# Side-chain edits to a minibinder for a glycosyl transferase family 28 protein

The starting design is a 63-residue minibinder with three helices. Its second helix lies across a largely helical face of the target, flanked by contacts from the first helix, the loops and the start of the third helix. The target is a glycosyl transferase family 28 C-terminal domain-containing protein from Brumimicrobium, and the sequence here may be one domain of it. All structures and outcomes below are computed predictions, not measurements.

Target sequence: MLSPLNWGLGHVSRTVPIIQWLLANENEVIICCDESQERFYRNYFPEIWYVPHEGYPFKFKGNGNWTLDIIKNFRALHLFLQDEKRRVKDLVEKFNPDLIISDQRFGFISKKVKSVIISHQVNLPVSDWNLLAKMWNRKLLSKFNEIWIPDTIEQEFSGKLSNGNLRNKYFIGTCSRFKNVLKENSTSKVKQYKYLGIISGPAPYNKQLLDLFIKKMEQSNQKSAVIIPEELYDESLNSELITAISSPSHGEFTELLLESKTVISRAGYSTLMDLIETKNEGILIPTPGQAEQEYLSEFHENNKSWIFKTEEEFLKMELS

Starting binder: MDPYDLLIQFFEDHPEISEERRQLITRIYFIYLTTYAEEETEEEYAREFLQAVKEGRNIFDFL

This is the structural model for those sequences.
């Protein structure tokens, strides 16, 4: 029984190879997710069992200027985790699973069933003054029987994010829906596009990246494609130089990656795992104020295939 | 009694506690409850924590 976090597609997409492996080893899989996640999964797994399971209604904000605001935020998270644990008890009684797999859902756990959590953030990338958040994250992770880290045992891609003295840590390798894409596509593809933009993340940062991408492609006079969220898509974005695509299928997305030289995107961990499999060059632009993406940009600064730029640095960069 | 109501009542009963100290107490309180208490025992854990604050004990010992 599996449930991913609903904050973006990165958590959903990284579970695809895990589900494929489970099915290939003759396991029955139940996915507990919201309607949006179910639509994504049905492109890969149309014949498995889906159970409605409410995602997190908000990002946790432990900050506030007033004690009452802090109390309200913590109470809301506490009650949500209790409700999730009660719902999981009901699901365990109904389906009698042998294994529970949570992707960053701390309340998707049972005392009666082996429960594992997928996380690359064992050590939160926060300042030392935020030690309470680091300690709390480790304690919540420690309640699971196993922690599955989507990296190599050398921590090649997550770096210090997977640091932590937890006895139940297991490195399961990188997880991408594009796993084995180069082996399955042994025929050489013509590089149709110099650049492929992948626009992701929350507003307003998704729009900021899109505008920056379009401006740079027009200045470079290079053929490019851009994958755009439906809410930002407009037919007028298409030109002689720019092919704009919204909601590509897995096959269409794979072709865009194979036919493109350089990917331009945010510096998220899911993107890094995808680029490992596709071997595209990358120009990666960390989302401003996102500590994980900023850390990954520093950790990978010497990578030969990936270039990390702030939005300002990318704007000034000459593309050839 | 809801842990929210217990904490609010505690701060009402102890107006001498500064805003900064209240914020720290609040963070450790919910971390403690979320980490160690079950739904059935959370009032007991909550009252234990608040009694420790009243007695001037080191609340970092609850982490």
């Amino acid at each position: 029984m599996l449930s991913p976090l609903n904050w973006g597609l990165g958590h959903v997409s990284r579970t695809v190879p895990i589900i494929q492996w489970l099915l290939a080893n003759e396991n029955e899989v139940i996915i507990c997710c919201d309607e949006s996640q179910e639509r994504f999964y049905r492109n890969y797994f149309p014949e498995i069992w889906y159970v409605p399971h409410e995602g997190y209604p908000f990002k946790f904000k432990g900050n506030g200027n007033w004690t009452l605001d802090i109390i309200k935020n913590f109470r809301a998270l506490h009650l949500f985790l209790q409700d999730e644990k009660r719902r999981v008890k009901d699901l365990v009684e109904k389906f009698n699973p042998d294994l529970i797999i949570s992707d960053q859902r701390f309340g998707f756990i049972s005392k009666k069933v082996k429960s594992v959590i997928i996380s690359h953030q064992v050590n939160l990338p926060v300042s030392d003054w935020n030690l309470l958040a680091k300690m709390w994250n480790r304690k919540l992770l420690s309640k699971f029987n196993e922690i599955w880290i989507p990296d190599t045992i050398e921590q090649e891609f997550s770096g210090k994010l997977s640091n932590g003295n937890l006895r139940n840590k297991y490195f399961i390798g990188t997880c991408s829906r594009f796993k084995n894409v180069l082996k399955e596509n042994s025929t050489s593809k013509v590089k149709q596009y110099k650049y492929l933009g992948i626009i992701s993340g929350p507003a307003p940062y998704n729009k900021q990246l899109l505008d920056l991408f379009i401006k740079k492609m027009e200045q470079s006079n290079q053929k490019s494609a851009v994958i755009i969220p439906e809410e930002l898509y407009d037919e007028s974005l298409n030109s002689e130089l720019i092919t704009a695509i919204s909601s590509p299928s897995h096959g269409e997305f794979t072709e865009l990656l194979l036919e493109s030289k350089t990917v331009i995107s945010r510096a998220g961990y899911s993107t890094l795992m995808d680029l490992i499999e596709t071997k595209n060059e990358g120009i990666l632009i960390p989302t401003p104020g996102q500590a994980e993406q900023e850390y990954l940009s520093e950790f990978h600064e010497n990578n030969k295939s990936w270039i990390f730029k702030t939005e300002e640095e990318f704007l000034k960069m000459e593309l050839s | 009694m809801d842990p929210y109501d217990l904490l609010i009542q505690f701060f009402e009963d102890h107006p001498e506690i500064s805003e900064e100290r209240r914020q720290l107490i609040t963070r450790i309180y919910f971390i403690y409850l979320t980490t160690y208490a079950e739904e059935e025992t959370e009032e007991e854990y909550a009252r234990e924590f608040l009694q420790a604050v009243k007695e001037g004990r080191n609340i970092f010992d609850f982490l």

The target offers a hydrophobic patch that includes Ile70, Ile71, Phe74, Leu132 and Trp136. Around it lie the target's polar Thr67 and His78 and its positively charged Arg75, Arg86, Lys111, Lys139 and Lys143. Each candidate makes one edit to the running best, which at first is the starting design.

1. Binder Thr35, in the second helix, rests against target Lys139 and makes a backbone hydrogen bond to target Lys143. Is Thr35 to Val worth making? Probably, yes: a gain in binding is predicted. Valine keeps both contacts, and binder Tyr4 now reaches target Phe74 and His78, although binder Phe30 leaves target Ile71 and Arg75. A methyl in place of the hydroxyl may better suit the hydrocarbon stem of Lys139. This candidate becomes the running best.

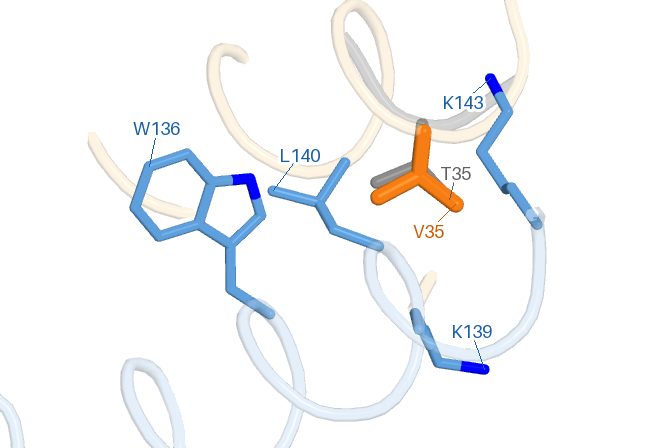
Binder Thr35 (gray) to Val (orange), with target Trp136, Lys139, Leu140 and Lys143 in blue. Here and below, any dashes link polar atoms that lie close in one sampled model; the text counts only contacts that most of the models share.

2. Binder Phe30, in the second helix, sits among target Phe74, Leu77, His78 and Trp136. How does Phe30 to Tyr alter the interaction? It leaves the predicted binding about the same, and the edit is not kept. Tyrosine holds on to Phe74 and His78 and trades Leu77 and Trp136 for target Arg75. The site seems to accept either aromatic ring, with no benefit from the hydroxyl.

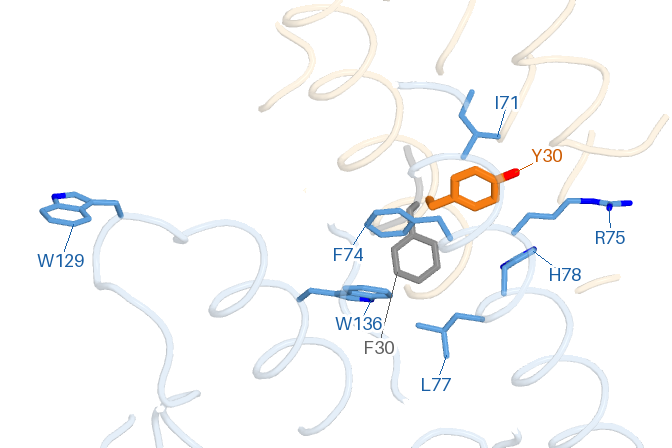
Binder Phe30 to Tyr, with target residues including Phe74, Arg75, Leu77, His78 and Trp136.

3. Binder Glu19, early in the second helix, hydrogen-bonds to both the backbone and the side chain of target Thr67. Would Glu19 to Phe bind any differently from the running best? Yes, far more weakly, by prediction. The candidate has no reliable placement on the target, so its contacts are unknown. A phenyl ring cannot replace those hydrogen bonds, which may explain the loss.

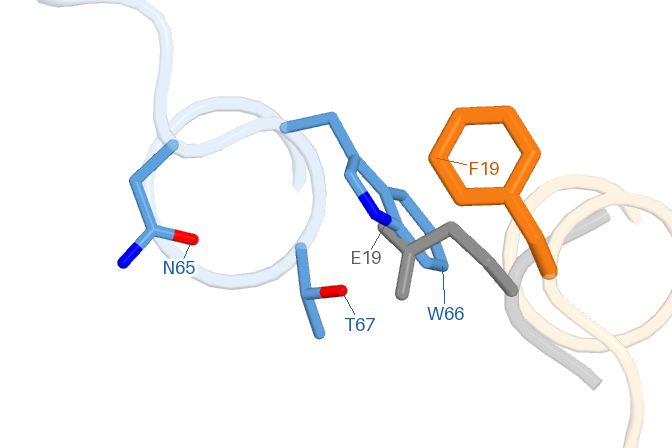
Binder Glu19 to Phe, with target Asn65, Trp66 and Thr67.

4. Binder Glu39, in a loop, lies against target Gln82 and Arg86 and forms a salt bridge with the arginine. Is Glu39 to Asp worthwhile? Probably not; binding is predicted to fall sharply. Aspartate keeps the salt bridge but no longer reaches Gln82. Since the charge is unchanged, the extra length of glutamate appears to matter.

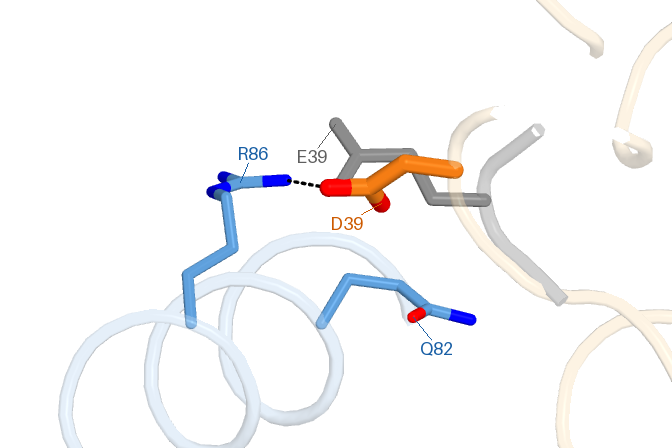
Binder Glu39 to Asp, with target Gln82 and Arg86.

5. What does Phe30 to Leu do to the interaction, given that this binder ring touches target Phe74, Leu77, His78 and Trp136? The modelled interaction is greatly diminished, and no dependable bound arrangement emerges. Leucine is hydrophobic, but it is smaller and not flat. Taken with the tolerated tyrosine, this suggests that the position needs an aromatic ring.

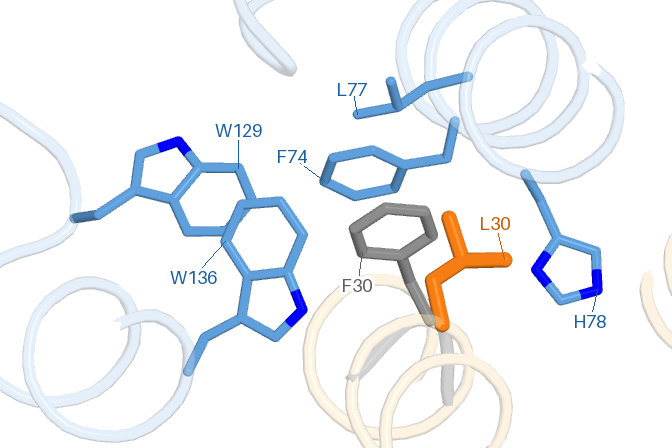
Binder Phe30 to Leu, laid onto the earlier design's pose, with target Phe74, Leu77, His78, Trp129 and Trp136.

6. Binder Glu42, in the third helix, hydrogen-bonds to target His78 and Gln82. Would Glu42 to Lys change how the binder holds the target? Yes, a much weaker hold is expected. Lysine only grazes His78, and binder Arg27 loses its hydrogen bond to the backbone of target Gly62. A positive charge is plausibly unwelcome beside a target helix that already carries Lys85 and Arg86.

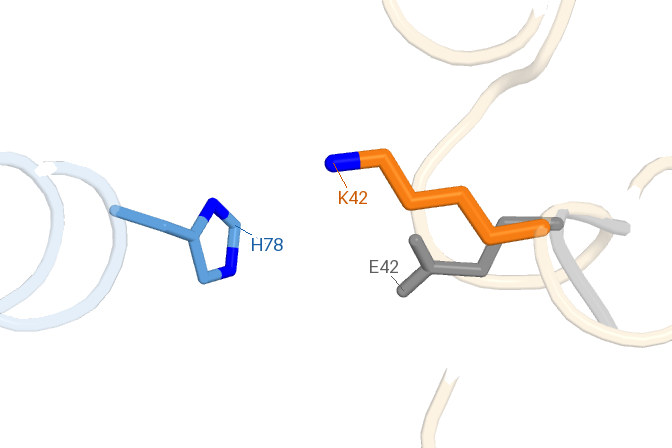
Binder Glu42 to Lys beside target His78, with the old binder laid onto the new pose.

7. Is Glu19 to Arg worth making, where the binder's glutamate hydrogen-bonds to target Thr67? Probably not; a large drop in binding is predicted. Arginine just brushes target Trp66 and Thr67, and binder Phe11, Arg22 and Gln23 all lose their packing against Thr67. Like phenylalanine, arginine cannot stand in for a carboxylate as a hydrogen-bond acceptor, and that role probably anchors this end of the helix.

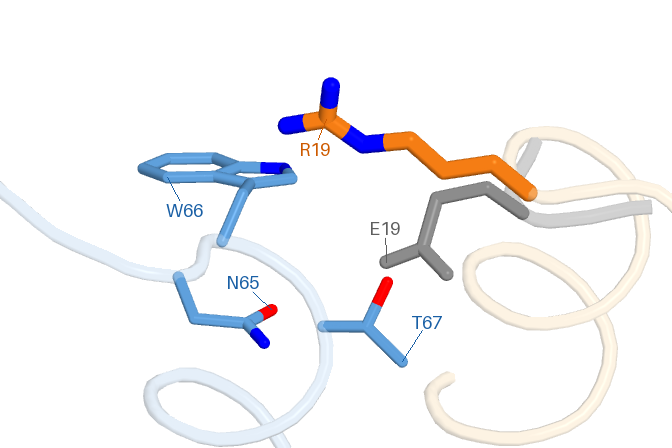
Binder Glu19 to Arg, with target Asn65, Trp66 and Thr67.

8. Binder Tyr4, in the first helix, spans target Ile71, Phe74, Arg75 and His78. How does Tyr4 to His affect the interaction? The predicted interaction is diminished. Histidine retains Ile71 and Arg75 but loses Phe74 and His78. Its smaller, more polar ring seems unable to cover as much of the target helix.

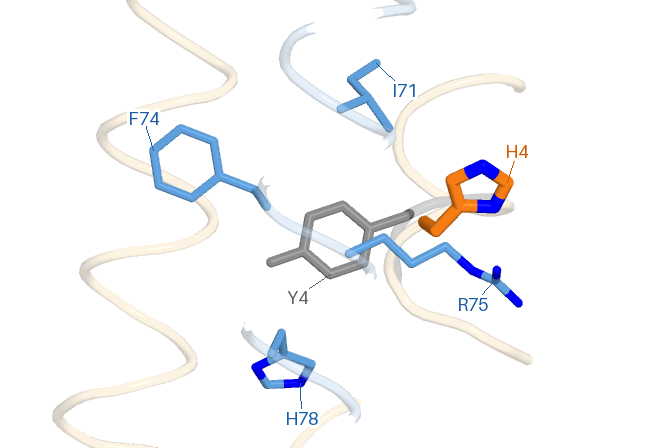
Binder Tyr4 to His, with target Ile71, Phe74, Arg75 and His78.

9. Binder Phe60, in the C-terminal loop, makes only glancing contact with target Leu132. Would Phe60 to Ile bind differently from the running best? Yes, it is computed to bind more weakly. Isoleucine has no consistent contact with the target, and packing shifts elsewhere, with binder Thr26 leaving target Phe74. So faint an original contact does not explain the result, though the ring may help support the binder's own fold.

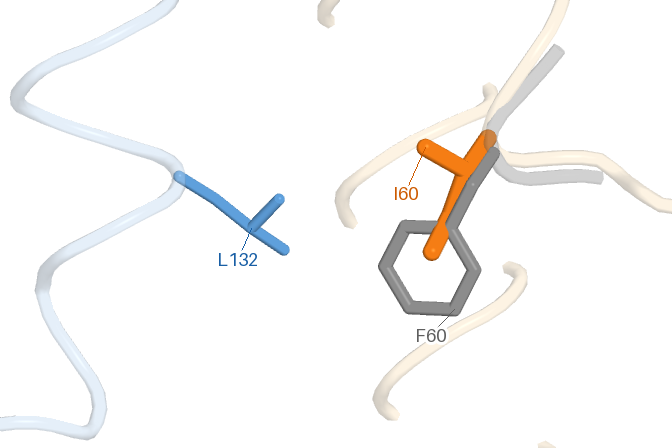
Binder Phe60 to Ile, with target Leu132.

10. Binder Leu63, at the end of the chain, leans on target Met135. Does Leu63 to Gln pay off? Probably not; predicted binding falls steeply. Glutamine finds no lasting partner on the target, and binder Tyr4 slips away from target Phe74 and His78. The nonpolar pairing of leucine with methionine likely holds the tail down in a way that a polar amide cannot.

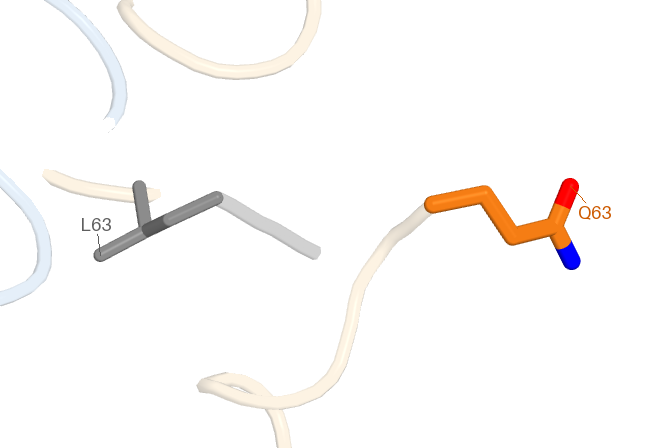
Binder Leu63 to Gln, with the old binder laid onto the new pose and no target residue near enough to draw.

11. How does Glu42 to Ile alter the interaction, at the binder position that hydrogen-bonds to target His78 and Gln82? The modelled interaction is enhanced. Isoleucine gives up those bonds and packs against His78, which now hydrogen-bonds to binder Tyr4. Binder Arg27 loses its bond to target Gly62, as it does with lysine at position 42, so that loss cannot account for the difference between them. An uncharged, branched side chain may give the histidine ring a surface to rest on while freeing it for the tyrosine. This candidate, carrying Val35 and Ile42, becomes the running best.

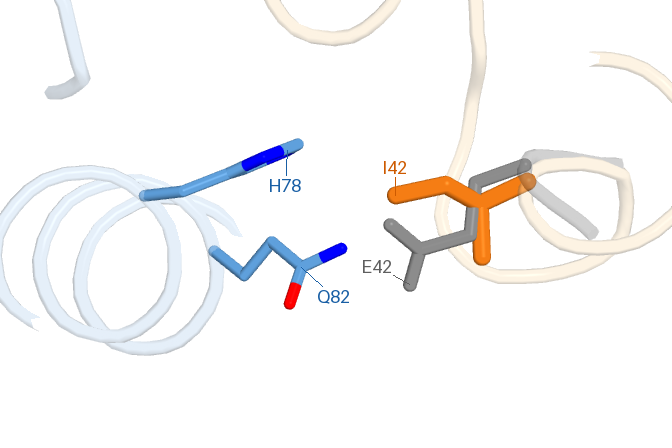
Binder Glu42 to Ile, with target His78 and Gln82.

12. Binder Ile8, in the first helix, nestles against target Leu68 and Ile71. Would Ile8 to Glu make any difference to binding? Yes, far weaker binding is predicted. Glutamate still touches Ile71 but loses Leu68, and binder Arg27 loses a hydrogen bond to target Asn63. The likely cost is a charge partly shielded from water by hydrocarbon side chains.

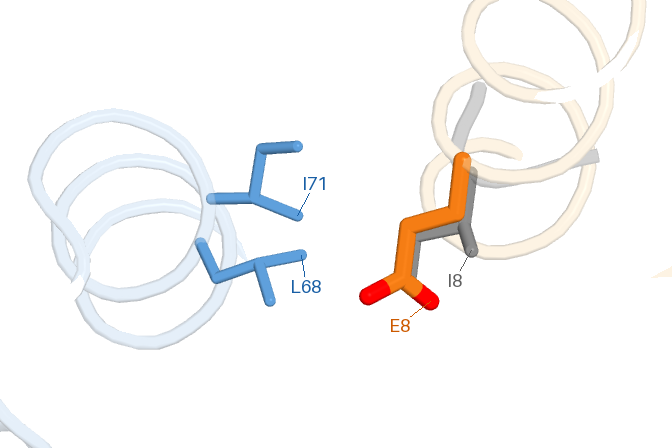
Binder Ile8 to Glu, with target Leu68 and Ile71.

13. Binder Tyr4 now hydrogen-bonds to target His78 as well as lying across Ile71, Phe74, Arg75 and that histidine. Is Tyr4 to Gln worth it? Probably not; binding is expected to fall a long way. The prediction cannot place this candidate with any certainty. Glutamine can form hydrogen bonds, but it presumably lacks the reach and broad face of tyrosine.

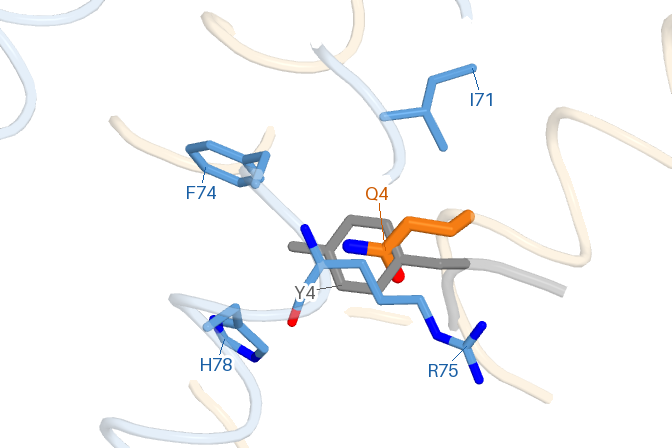
Binder Tyr4 to Gln, with target Ile71, Phe74, Arg75 and His78.

14. Binder Asp2, in the N-terminal loop, sits against target Arg75 in a salt bridge. What does Asp2 to Glu do to the interaction? The computed interaction is greatly diminished. No trustworthy bound structure results, so contacts cannot explain why. The charge is the same, and the added length may simply fit this spot poorly.

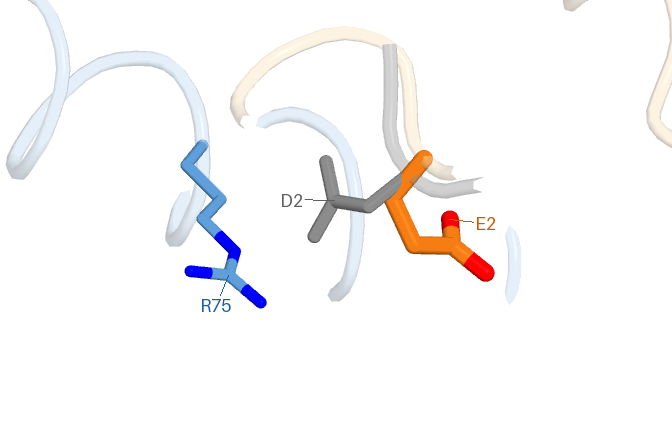
Binder Asp2 to Glu, laid onto the earlier design's pose, with target Arg75.

15. Would Tyr4 to Glu bind differently from the running best, whose tyrosine covers target Ile71, Phe74, Arg75 and His78 and hydrogen-bonds to the histidine? Yes, far more weakly, according to the prediction. Glutamate touches only Ile71 and Arg75 and forms no salt bridge with the arginine. Binder Ile8 and Phe11 also come away from target Ile71. As with histidine and glutamine, the large ring appears to be what is missing.

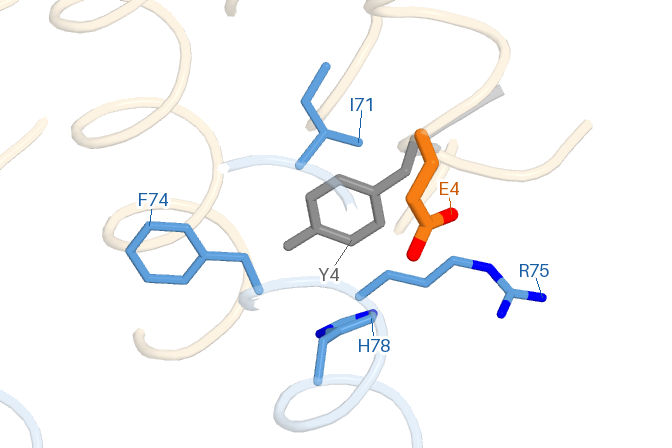
Binder Tyr4 to Glu, with target Ile71, Phe74, Arg75 and His78.

The best design overall is candidate 11, which combines Thr35 to Val with Glu42 to Ile. It is predicted to bind far better than the starting design, and its interface is modelled with confidence.

Final binder: MDPYDLLIQFFEDHPEISEERRQLITRIYFIYLTVYAEEETIEEYAREFLQAVKEGRNIFDFL

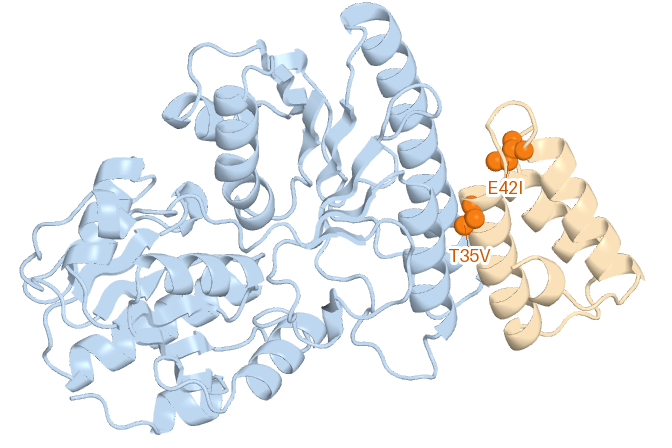
The whole final complex, with the target in pale blue, the binder in pale orange and the edited binder side chains Val35 and Ile42 as orange spheres.

Against this target, the predictions favor an aromatic centre with nonpolar support. Binder position 4 does best as tyrosine, reaching from target Ile71 to His78, and position 30 as phenylalanine or tyrosine against target Phe74. Aliphatic side chains are favored at binder position 8 against target Leu68 and Ile71, at 35 against target Lys139, at 42 against target His78 and at 63 against target Met135. Binder Phe60 is also worth keeping despite its marginal contact.

Around that centre, the predictions favor particular acidic residues: binder Glu19 for hydrogen bonds to target Thr67, and binder Asp2 and Glu39 for salt bridges to target Arg75 and Arg86, respectively. In the binder, they disfavor smaller side chains at 4 and 30, a negative charge at 8, a positive charge at 42, a polar amide at 63 and loss of the carboxylate at 19. Even exchanging aspartate and glutamate at 2 or 39 carries a large predicted cost.